# Nanobody mutations against translation initiation factor IF-2

The target was translation initiation factor IF-2 from Cyanobacteriota, possibly a single domain of it.

Target sequence: MGFANLSIAEVAADYDTSVTEVFQICDRLGIPYKNPQTRLALEDAKAIISEIMAHRPDSGTNHQEDLFSENQNSAS

Starting nanobody, numbered sequentially along the chain: QVQLVESGGGVVQTGDSLMLSCTVSGHTSSVKLAGWFRQTPRKQREFVAAILLIIDKTIYGNSVKGRFTVSRDNAKNMVYLRMNSLKPEDTAVYFCAVGLRISRKMSPEEKYDYWGQGTQVTVSS

Here is the predicted structure of the unmutated complex.
Amino acid sequence: MGFANLSIAEVAADYDTSVTEVFQICDRLGIPYKNPQTRLALEDAKAIISEIMAHRPDSGTNHQEDLFSENQNSAS
Amino acid sequence: QVQLVESGGGVVQTGDSLMLSCTVSGHTSSVKLAGWFRQTPRKQREFVAAILLIIDKTIYGNSVKGRFTVSRDNAKNMVYLRMNSLKPEDTAVYFCAVGLRISRKMSPEEKYDYWGQGTQVTVSS
Repeated sequence: MGFANLSIAEVAADYDTSVTEVFQICDRLGIPYKNPQTRLALEDAKAIISEIMAHRPDSGTNHQEDLFSENQNSAS
Repeated sequence: QVQLVESGGGVVQTGDSLMLSCTVSGHTSSVKLAGWFRQTPRKQREFVAAILLIIDKTIYGNSVKGRFTVSRDNAKNMVYLRMNSLKPEDTAVYFCAVGLRISRKMSPEEKYDYWGQGTQVTVSS
């Protein structure tokens, strides 16, 4: 589980980012692509996804950080 | 669709270890996120642990850090929670949950699209 036939467009959609950001990551990591439909080898997909998640303050599951953010909305 | 079945709950003593399992079936290739939550009668559902399944990144609630370990076996479609040094305050119904997308804007529980039925863990003094 956790792997589907991943194109650049699918990584962008599934990880809530843009195709442009994924292209930039590919350029930094030396991963070749032609267009958003370019399919990624598993190891390339892992590297790209790791880069996407490393730049997020909440990697999607830090409920304590989310709770603090919601409290700020109500008070400040 | 995705279906989840938890197992491994039971009654144990303070200081014991226990491993919970979550069997994931259906459209498992779409699952990106797996997590564990727990519920007691007097409190809101509490986040326990989560794992990003492709990159194997783990996240833990503060009350369980250092004692609990989340892991997975992608080939077997299994998610695990190993619970060490159990305390009476760990007594709860434990739920497995999975998400198909990683959203930046959703609340913590809204990131999980499918939930199991729960398994009871009781830690006696």

All structures and binding changes here came from a computational model assessing predicted interfaces, and none was measured.

## 1. G to A at position 99

The binder's G99, in CDR3, had no steady contact with the target. In the alanine mutant, the predicted interaction was strengthened, and this design became the incumbent.

A99 made no steady contact either. The pose shifted, and binder I55 lost its packing against target M53. The contacts did not explain the gain, although alanine restricts a backbone more than glycine does and may have steadied the loop.

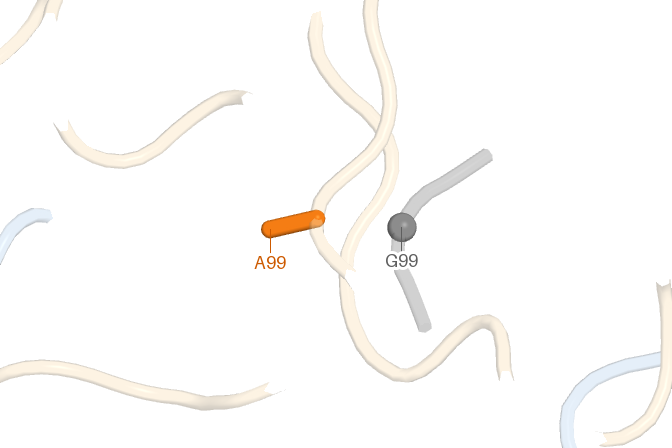
G to A at position 99, with no target residue near enough to draw; close-ups show old side chains in gray, new ones in orange and target residues in blue. Only one of the repeated predictions is pictured each time, with dashes for its possible hydrogen bonds; the discussion ignores those that don't recur across predictions.

## 2. R to Q at position 104

R104, in CDR3, packed against target D16, formed a salt bridge and backbone-mediated hydrogen bonds with it, and lay near the like charge of target R56. With glutamine, predicted recognition of the target was intact, and the incumbent stayed.

Q104 kept the hydrogen bonds and packed against target R56, while the pose moved and binder K57 gained a salt bridge to target D58. Losing an attraction and a repulsion together may have roughly balanced out.

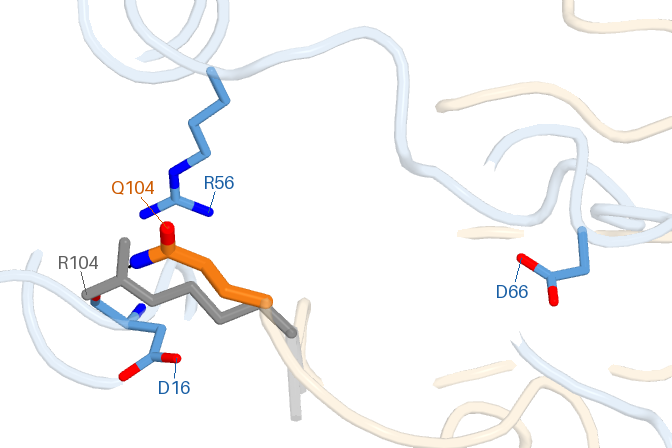
R to Q at position 104, with target D16, R56 and D66.

## 3. E to Y at position 109

E109, further along CDR3, held no lasting contact with the target. The predicted affinity of the tyrosine mutant was essentially unaltered, so the mutation was not kept.

Y109 also found no steady partner, which probably explained the tolerance. In the shifted pose, binder R104 gained a hydrogen bond to target T17 and a salt bridge to target E21, without net benefit.

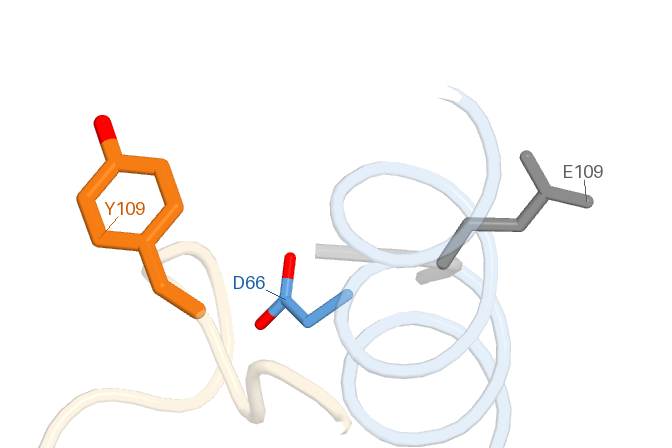
E to Y at position 109 with target D66, the old binder laid onto the new pose.

## 4. T to V at position 28

T28, in CDR1, packed against target M1 and shared a backbone hydrogen bond with target G2. The valine form was predicted to grip the target about as tightly, and the incumbent remained.

V28 still packed against target M1, but the hydrogen bond disappeared. Valine resembles threonine in size and branching, which probably preserved the fit.

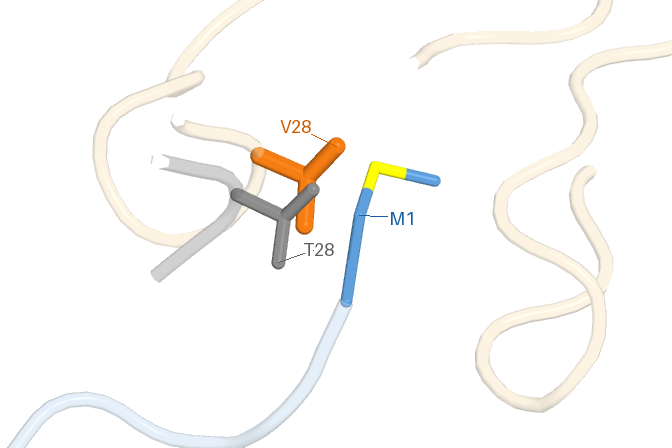
T to V at position 28, beside target M1.

## 5. I to L at position 59

I59, in CDR2, rested against F68 in the target's C-terminal tail. The model judged leucine neutral for binding, and it was not carried forward.

The pose shifted, and L59 lay against target L67 instead. Trading one hydrophobic contact for a similar one apparently changed little.

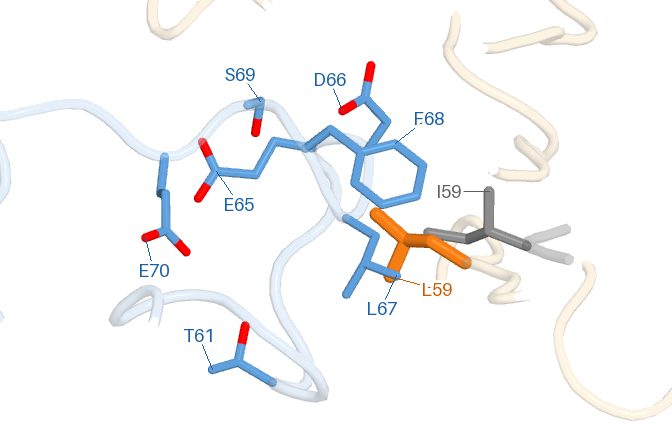
I to L at position 59, with target residues including L67 and F68.

## 6. S to D at position 103

S103, in CDR3, only grazed target D16 and L67. In the aspartate mutant, the predicted interaction was greatly weakened, and the incumbent was retained.

The model could not place this mutant with confidence, so its contacts were unknown. A negative charge beside target D16 may have been repelled.

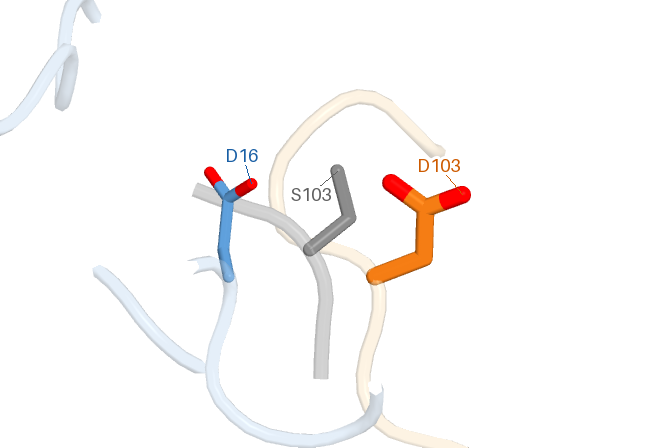
S to D at position 103, near target D16.

## 7. I to V at position 102

I102, in CDR3, formed a backbone hydrogen bond with target D14 and packed against target Y15 and M53. With valine, predicted recognition was better, and this mutant took over as the incumbent.

V102 kept all of those contacts and added packing against target F68. Being one carbon smaller while still branched and hydrophobic, it may have fitted more comfortably between Y15 and M53.

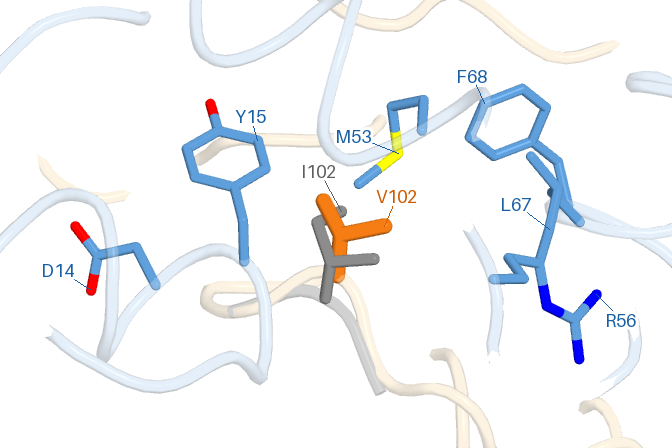
I to V at position 102, with target residues including D14, Y15, M53 and F68.

## 8. L to E at position 53, R to Y at position 101 and S to W at position 103

In CDR2, L53 packed against target M1 and G2. In CDR3, R101 lay against target D14, and S103 brushed target D16 and L67. Predicted affinity was compromised in the triple mutant, and none of its mutations was kept.

E53 retained only target M1, Y101 still met target D14, and W103 packed against target D16. As the pose moved, binder V24 lost target M1 and binder I54 lost target L42. A charge beside the nonpolar methionine, or the loss of a positive charge near D14, could have been costly, but no single mutation could be blamed.

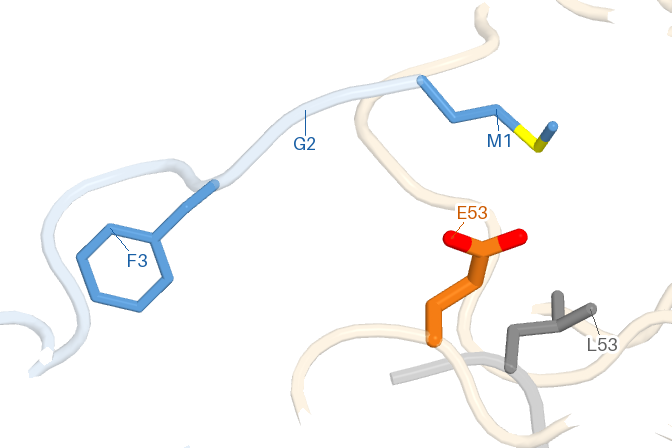
L to E at position 53, with target M1, G2 and F3.

## 9. K to D at position 32

K32, in CDR1, packed against target D14 and Y15 and formed a salt bridge with D14. The aspartate form was predicted to grip the target far less tightly and was discarded.

No reliable pose emerged. The charge reversal probably replaced attraction to target D14 with repulsion, and the shorter side chain offered less surface to target Y15.

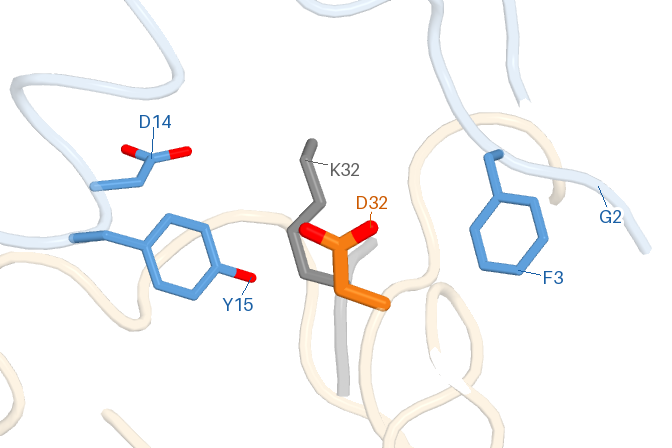
K to D at position 32, with target G2, F3, D14 and Y15.

## 10. L to V at position 52

The binder's L52, in CDR2, packed against target M53. The computed verdict on valine was strongly stabilizing for binding, and the mutant became the incumbent.

V52 made only glancing contact with target Y15 and M53, but the pose shifted and binder I55 regained its packing against M53. The smaller side chain may have let CDR2 settle better on that helix, improving the fit through a neighbour.

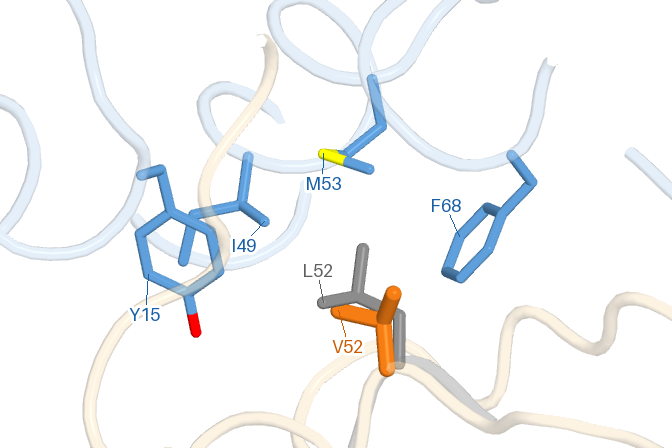
L to V at position 52, with target Y15, I49, M53 and F68.

## 11. L to F at position 53

The binder's L53 lay against target M1. In the phenylalanine mutant, the predicted interaction was much weakened, and the incumbent stood.

F53 still reached target M1, but the pose changed. Binder N74 lost its backbone hydrogen bond to M1, binder N77 lost its packing there, and binder K32 came away from target Y15. The ring was probably too bulky for the space around the target's N-terminus.

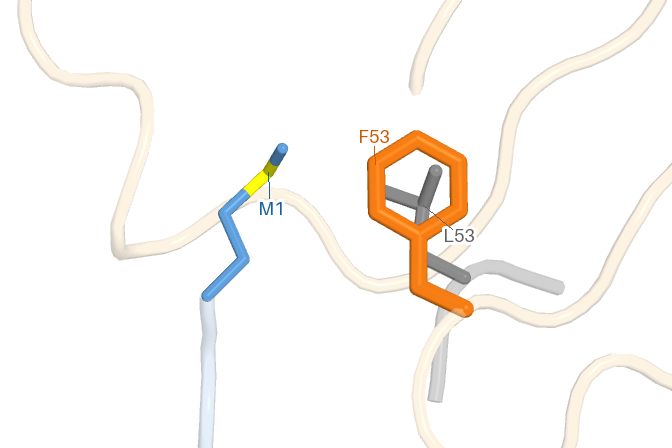
L to F at position 53, beside target M1.

## 12. K to R at position 32

K32 still held its salt bridge to target D14 and its packing against target D14 and Y15. With arginine, predicted recognition was intact, and the incumbent kept its lysine.

R32 reproduced those contacts. In the shifted pose, binder V79 gained target M1 while binder I54 lost target K46. Together with the aspartate result, this suggested that a long, positive side chain mattered more than which one it was.

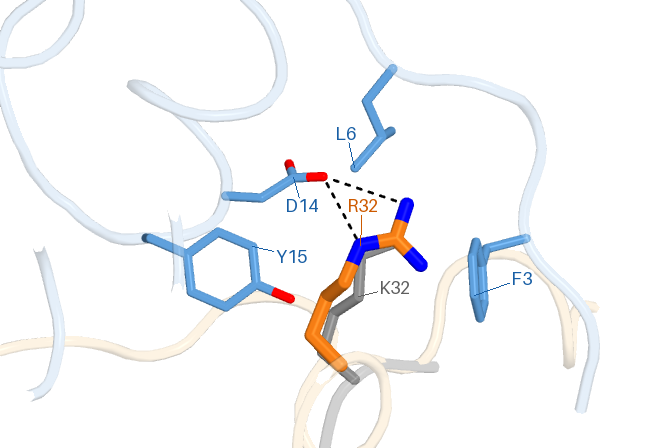
K to R at position 32, with target F3, L6, D14 and Y15.

## 13. R to H at position 104

In the incumbent, R104 packed against target D16 and hydrogen-bonded to it through the binder's backbone. Histidine lowered the predicted affinity and was not adopted.

H104 kept the backbone bond, added a hydrogen bond to target D16 and packed against target R56. The pose moved, and binder S103 also bonded to D16. These contacts did not account for the decline. Since glutamine had been tolerated earlier, a rigid ring may have suited the site less than a flexible chain.

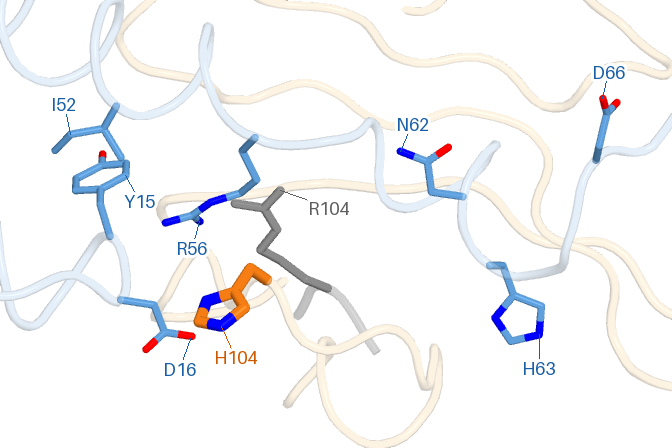
R to H at position 104, with target residues including Y15, D16 and R56.

## 14. K to D at position 111

K111, in CDR3, hydrogen-bonded to the backbone of target D66 and packed against target L67. The aspartate form was expected to grip the target just about as tightly, leaving the incumbent in place.

D111 had no steady contact. In the new pose, the backbone of binder S103 bonded to target R56, and binder M106 packed against target M53. Either these gains compensated, or the contacts with the target's tail had been worth little.

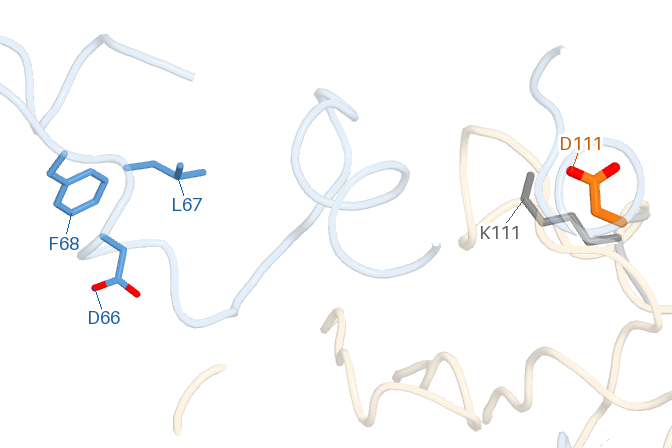
K to D at position 111, with target D66, L67 and F68.

## 15. L to Y at position 53

The binder's L53 packed against target M1, as before. The model found tyrosine strongly destabilizing for binding, and leucine was retained.

Y53 left target M1 and only skimmed target Y15. With the altered pose, binder V24 lost its packing on M1, binder N74 lost its backbone bond to M1, and binder I54 lost target K46. Both aromatic mutants thus disturbed the hold on the N-terminus, which pointed to a size limit here.

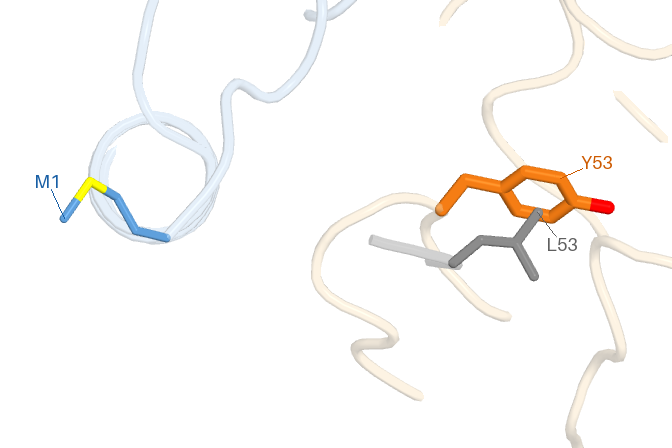
L to Y at position 53, with target M1.

## 16. I to L at position 59

In the current incumbent, I59 rested against target F68 and Q72. In the leucine mutant, the predicted interaction was preserved, and the incumbent did not change.

As in mutant 5, the pose shifted and L59 met target L67. The tail seemed indifferent to the branching of this side chain.

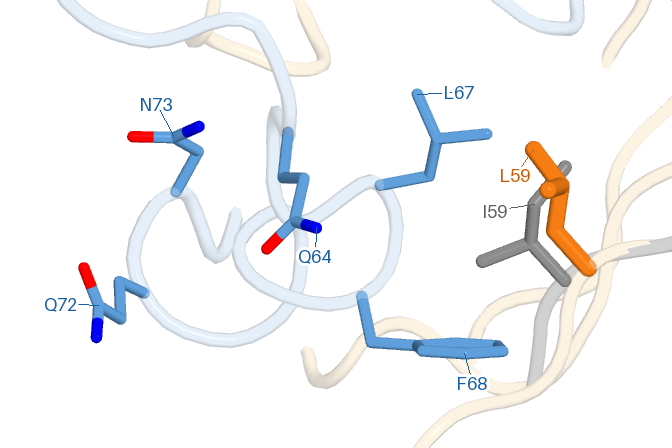
I to L at position 59, with target residues including L67, F68 and Q72.

## 17. I to W at position 59, R to Y at position 101 and V to K at position 102

I59 touched target F68 and Q72, and R101 packed against target D14. V102 shared a backbone hydrogen bond with D14 and packed against target Y15, M53 and L67. Predicted recognition by the triple mutant was far poorer, and all three mutations were dropped.

The model found no dependable pose. Putting a charged lysine into the hydrophobic site of V102 was a plausible cause, but the bulky tryptophan or the loss of R101 could also have contributed.

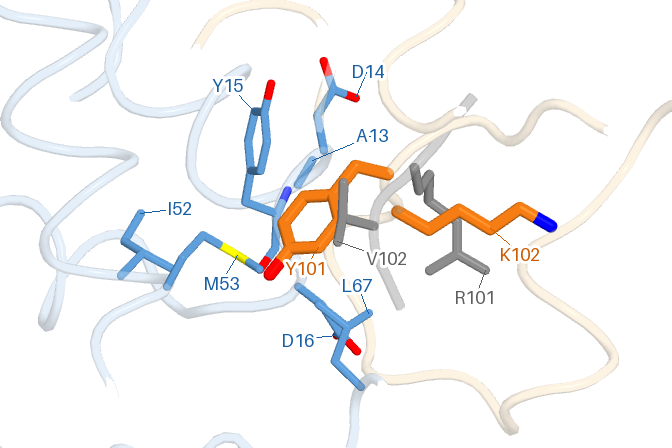
V to K at position 102 and R to Y at position 101, laid onto the earlier design's pose, with target residues including D14, Y15 and M53.

## 18. S to D at position 29, D to G at position 56 and P to D at position 108

S29, in CDR1, lightly touched target G2, F3 and A4. Neither the binder's D56, in CDR2, nor its P108, in CDR3, had a steady contact. Predicted affinity improved, and the triple mutant became the incumbent.

D29 formed backbone hydrogen bonds with target G2, F3 and A4, while G56 and D108 remained without steady partners. The pose shifted, binder M106 packed against target M53, and binder R104 lost its backbone bond to target D16. Closer pairing with the target's N-terminus may have helped, but those bonds did not use the aspartate side chain, and no mutation was tested alone.

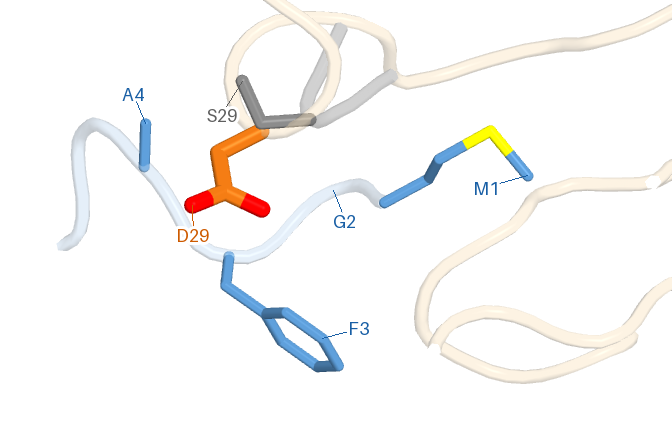
S to D at position 29, with target M1, G2, F3 and A4.

## 19. I to V at position 59

By this point, I59 made only marginal contact with target D58. The valine form was predicted to grip the target about as tightly, and the incumbent was kept.

V59 packed against target D58 in a shifted pose. Like the leucine mutants, it suggested that similar aliphatic residues were interchangeable here.

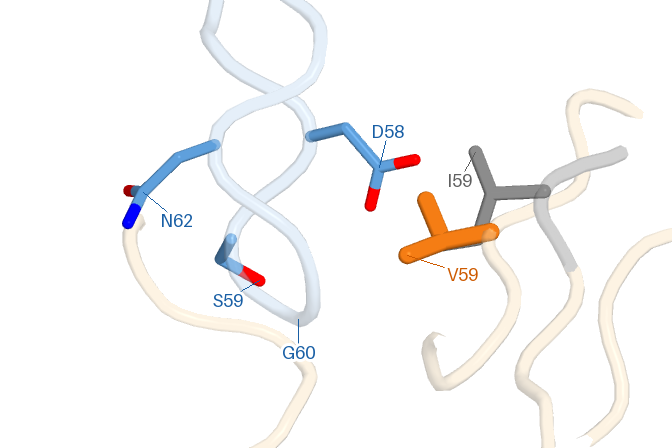
I to V at position 59, with target D58, S59, G60 and N62.

## The best design and what the target wanted

The best design was mutant 18. It carried S to D at position 29, L to V at 52, D to G at 56, G to A at 99, I to V at 102 and P to D at 108. Its modelled interface was confident, and it was predicted to bind far better than the starting nanobody.

Final sequence: QVQLVESGGGVVQTGDSLMLSCTVSGHTDSVKLAGWFRQTPRKQREFVAAIVLIIGKTIYGNSVKGRFTVSRDNAKNMVYLRMNSLKPEDTAVYFCAVALRVSRKMSDEEKYDYWGQGTQVTVSS

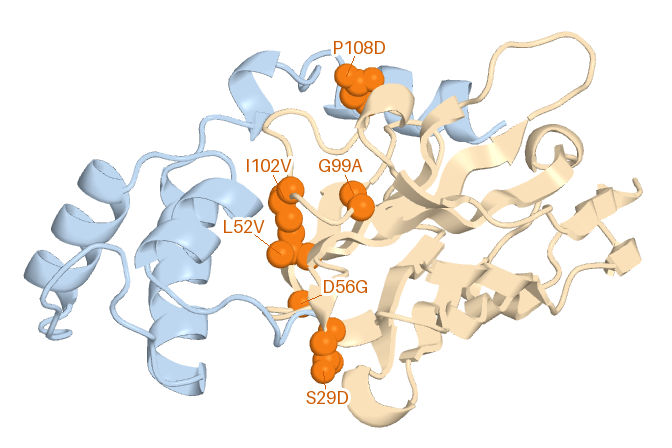
The whole final complex, with the target in pale blue, the binder in pale orange and side chains that differ from the start as orange spheres.

The predictions favored a close hold on the target's N-terminus. Binder V24, L53, N74 and N77 surrounded target M1, and the backbones of binder D29 and V31 paired with the residues just after it. Leucine was preferred at binder position 53 over either aromatic replacement.

On the target's helical surface, they favored compact aliphatic side chains. Binder I54 and I55 covered target L42, K46, I49 and M53 between them, and binder V102 sat against target Y15 and M53. Valine outperformed the larger original residues at binder positions 52 and 102, and alanine outperformed glycine at 99.

Near the acidic target residues D14 and D16, they favored lysine or arginine at binder position 32 and arginine or glutamine at 104. Binder R101 also contacted D14, but it was never changed alone. The single mutations tried at 28, 59, 109 and 111 made little difference. The predictions argued most strongly against aspartate at binder positions 32 and 103 and aromatic rings at 53, and less strongly against histidine at 104.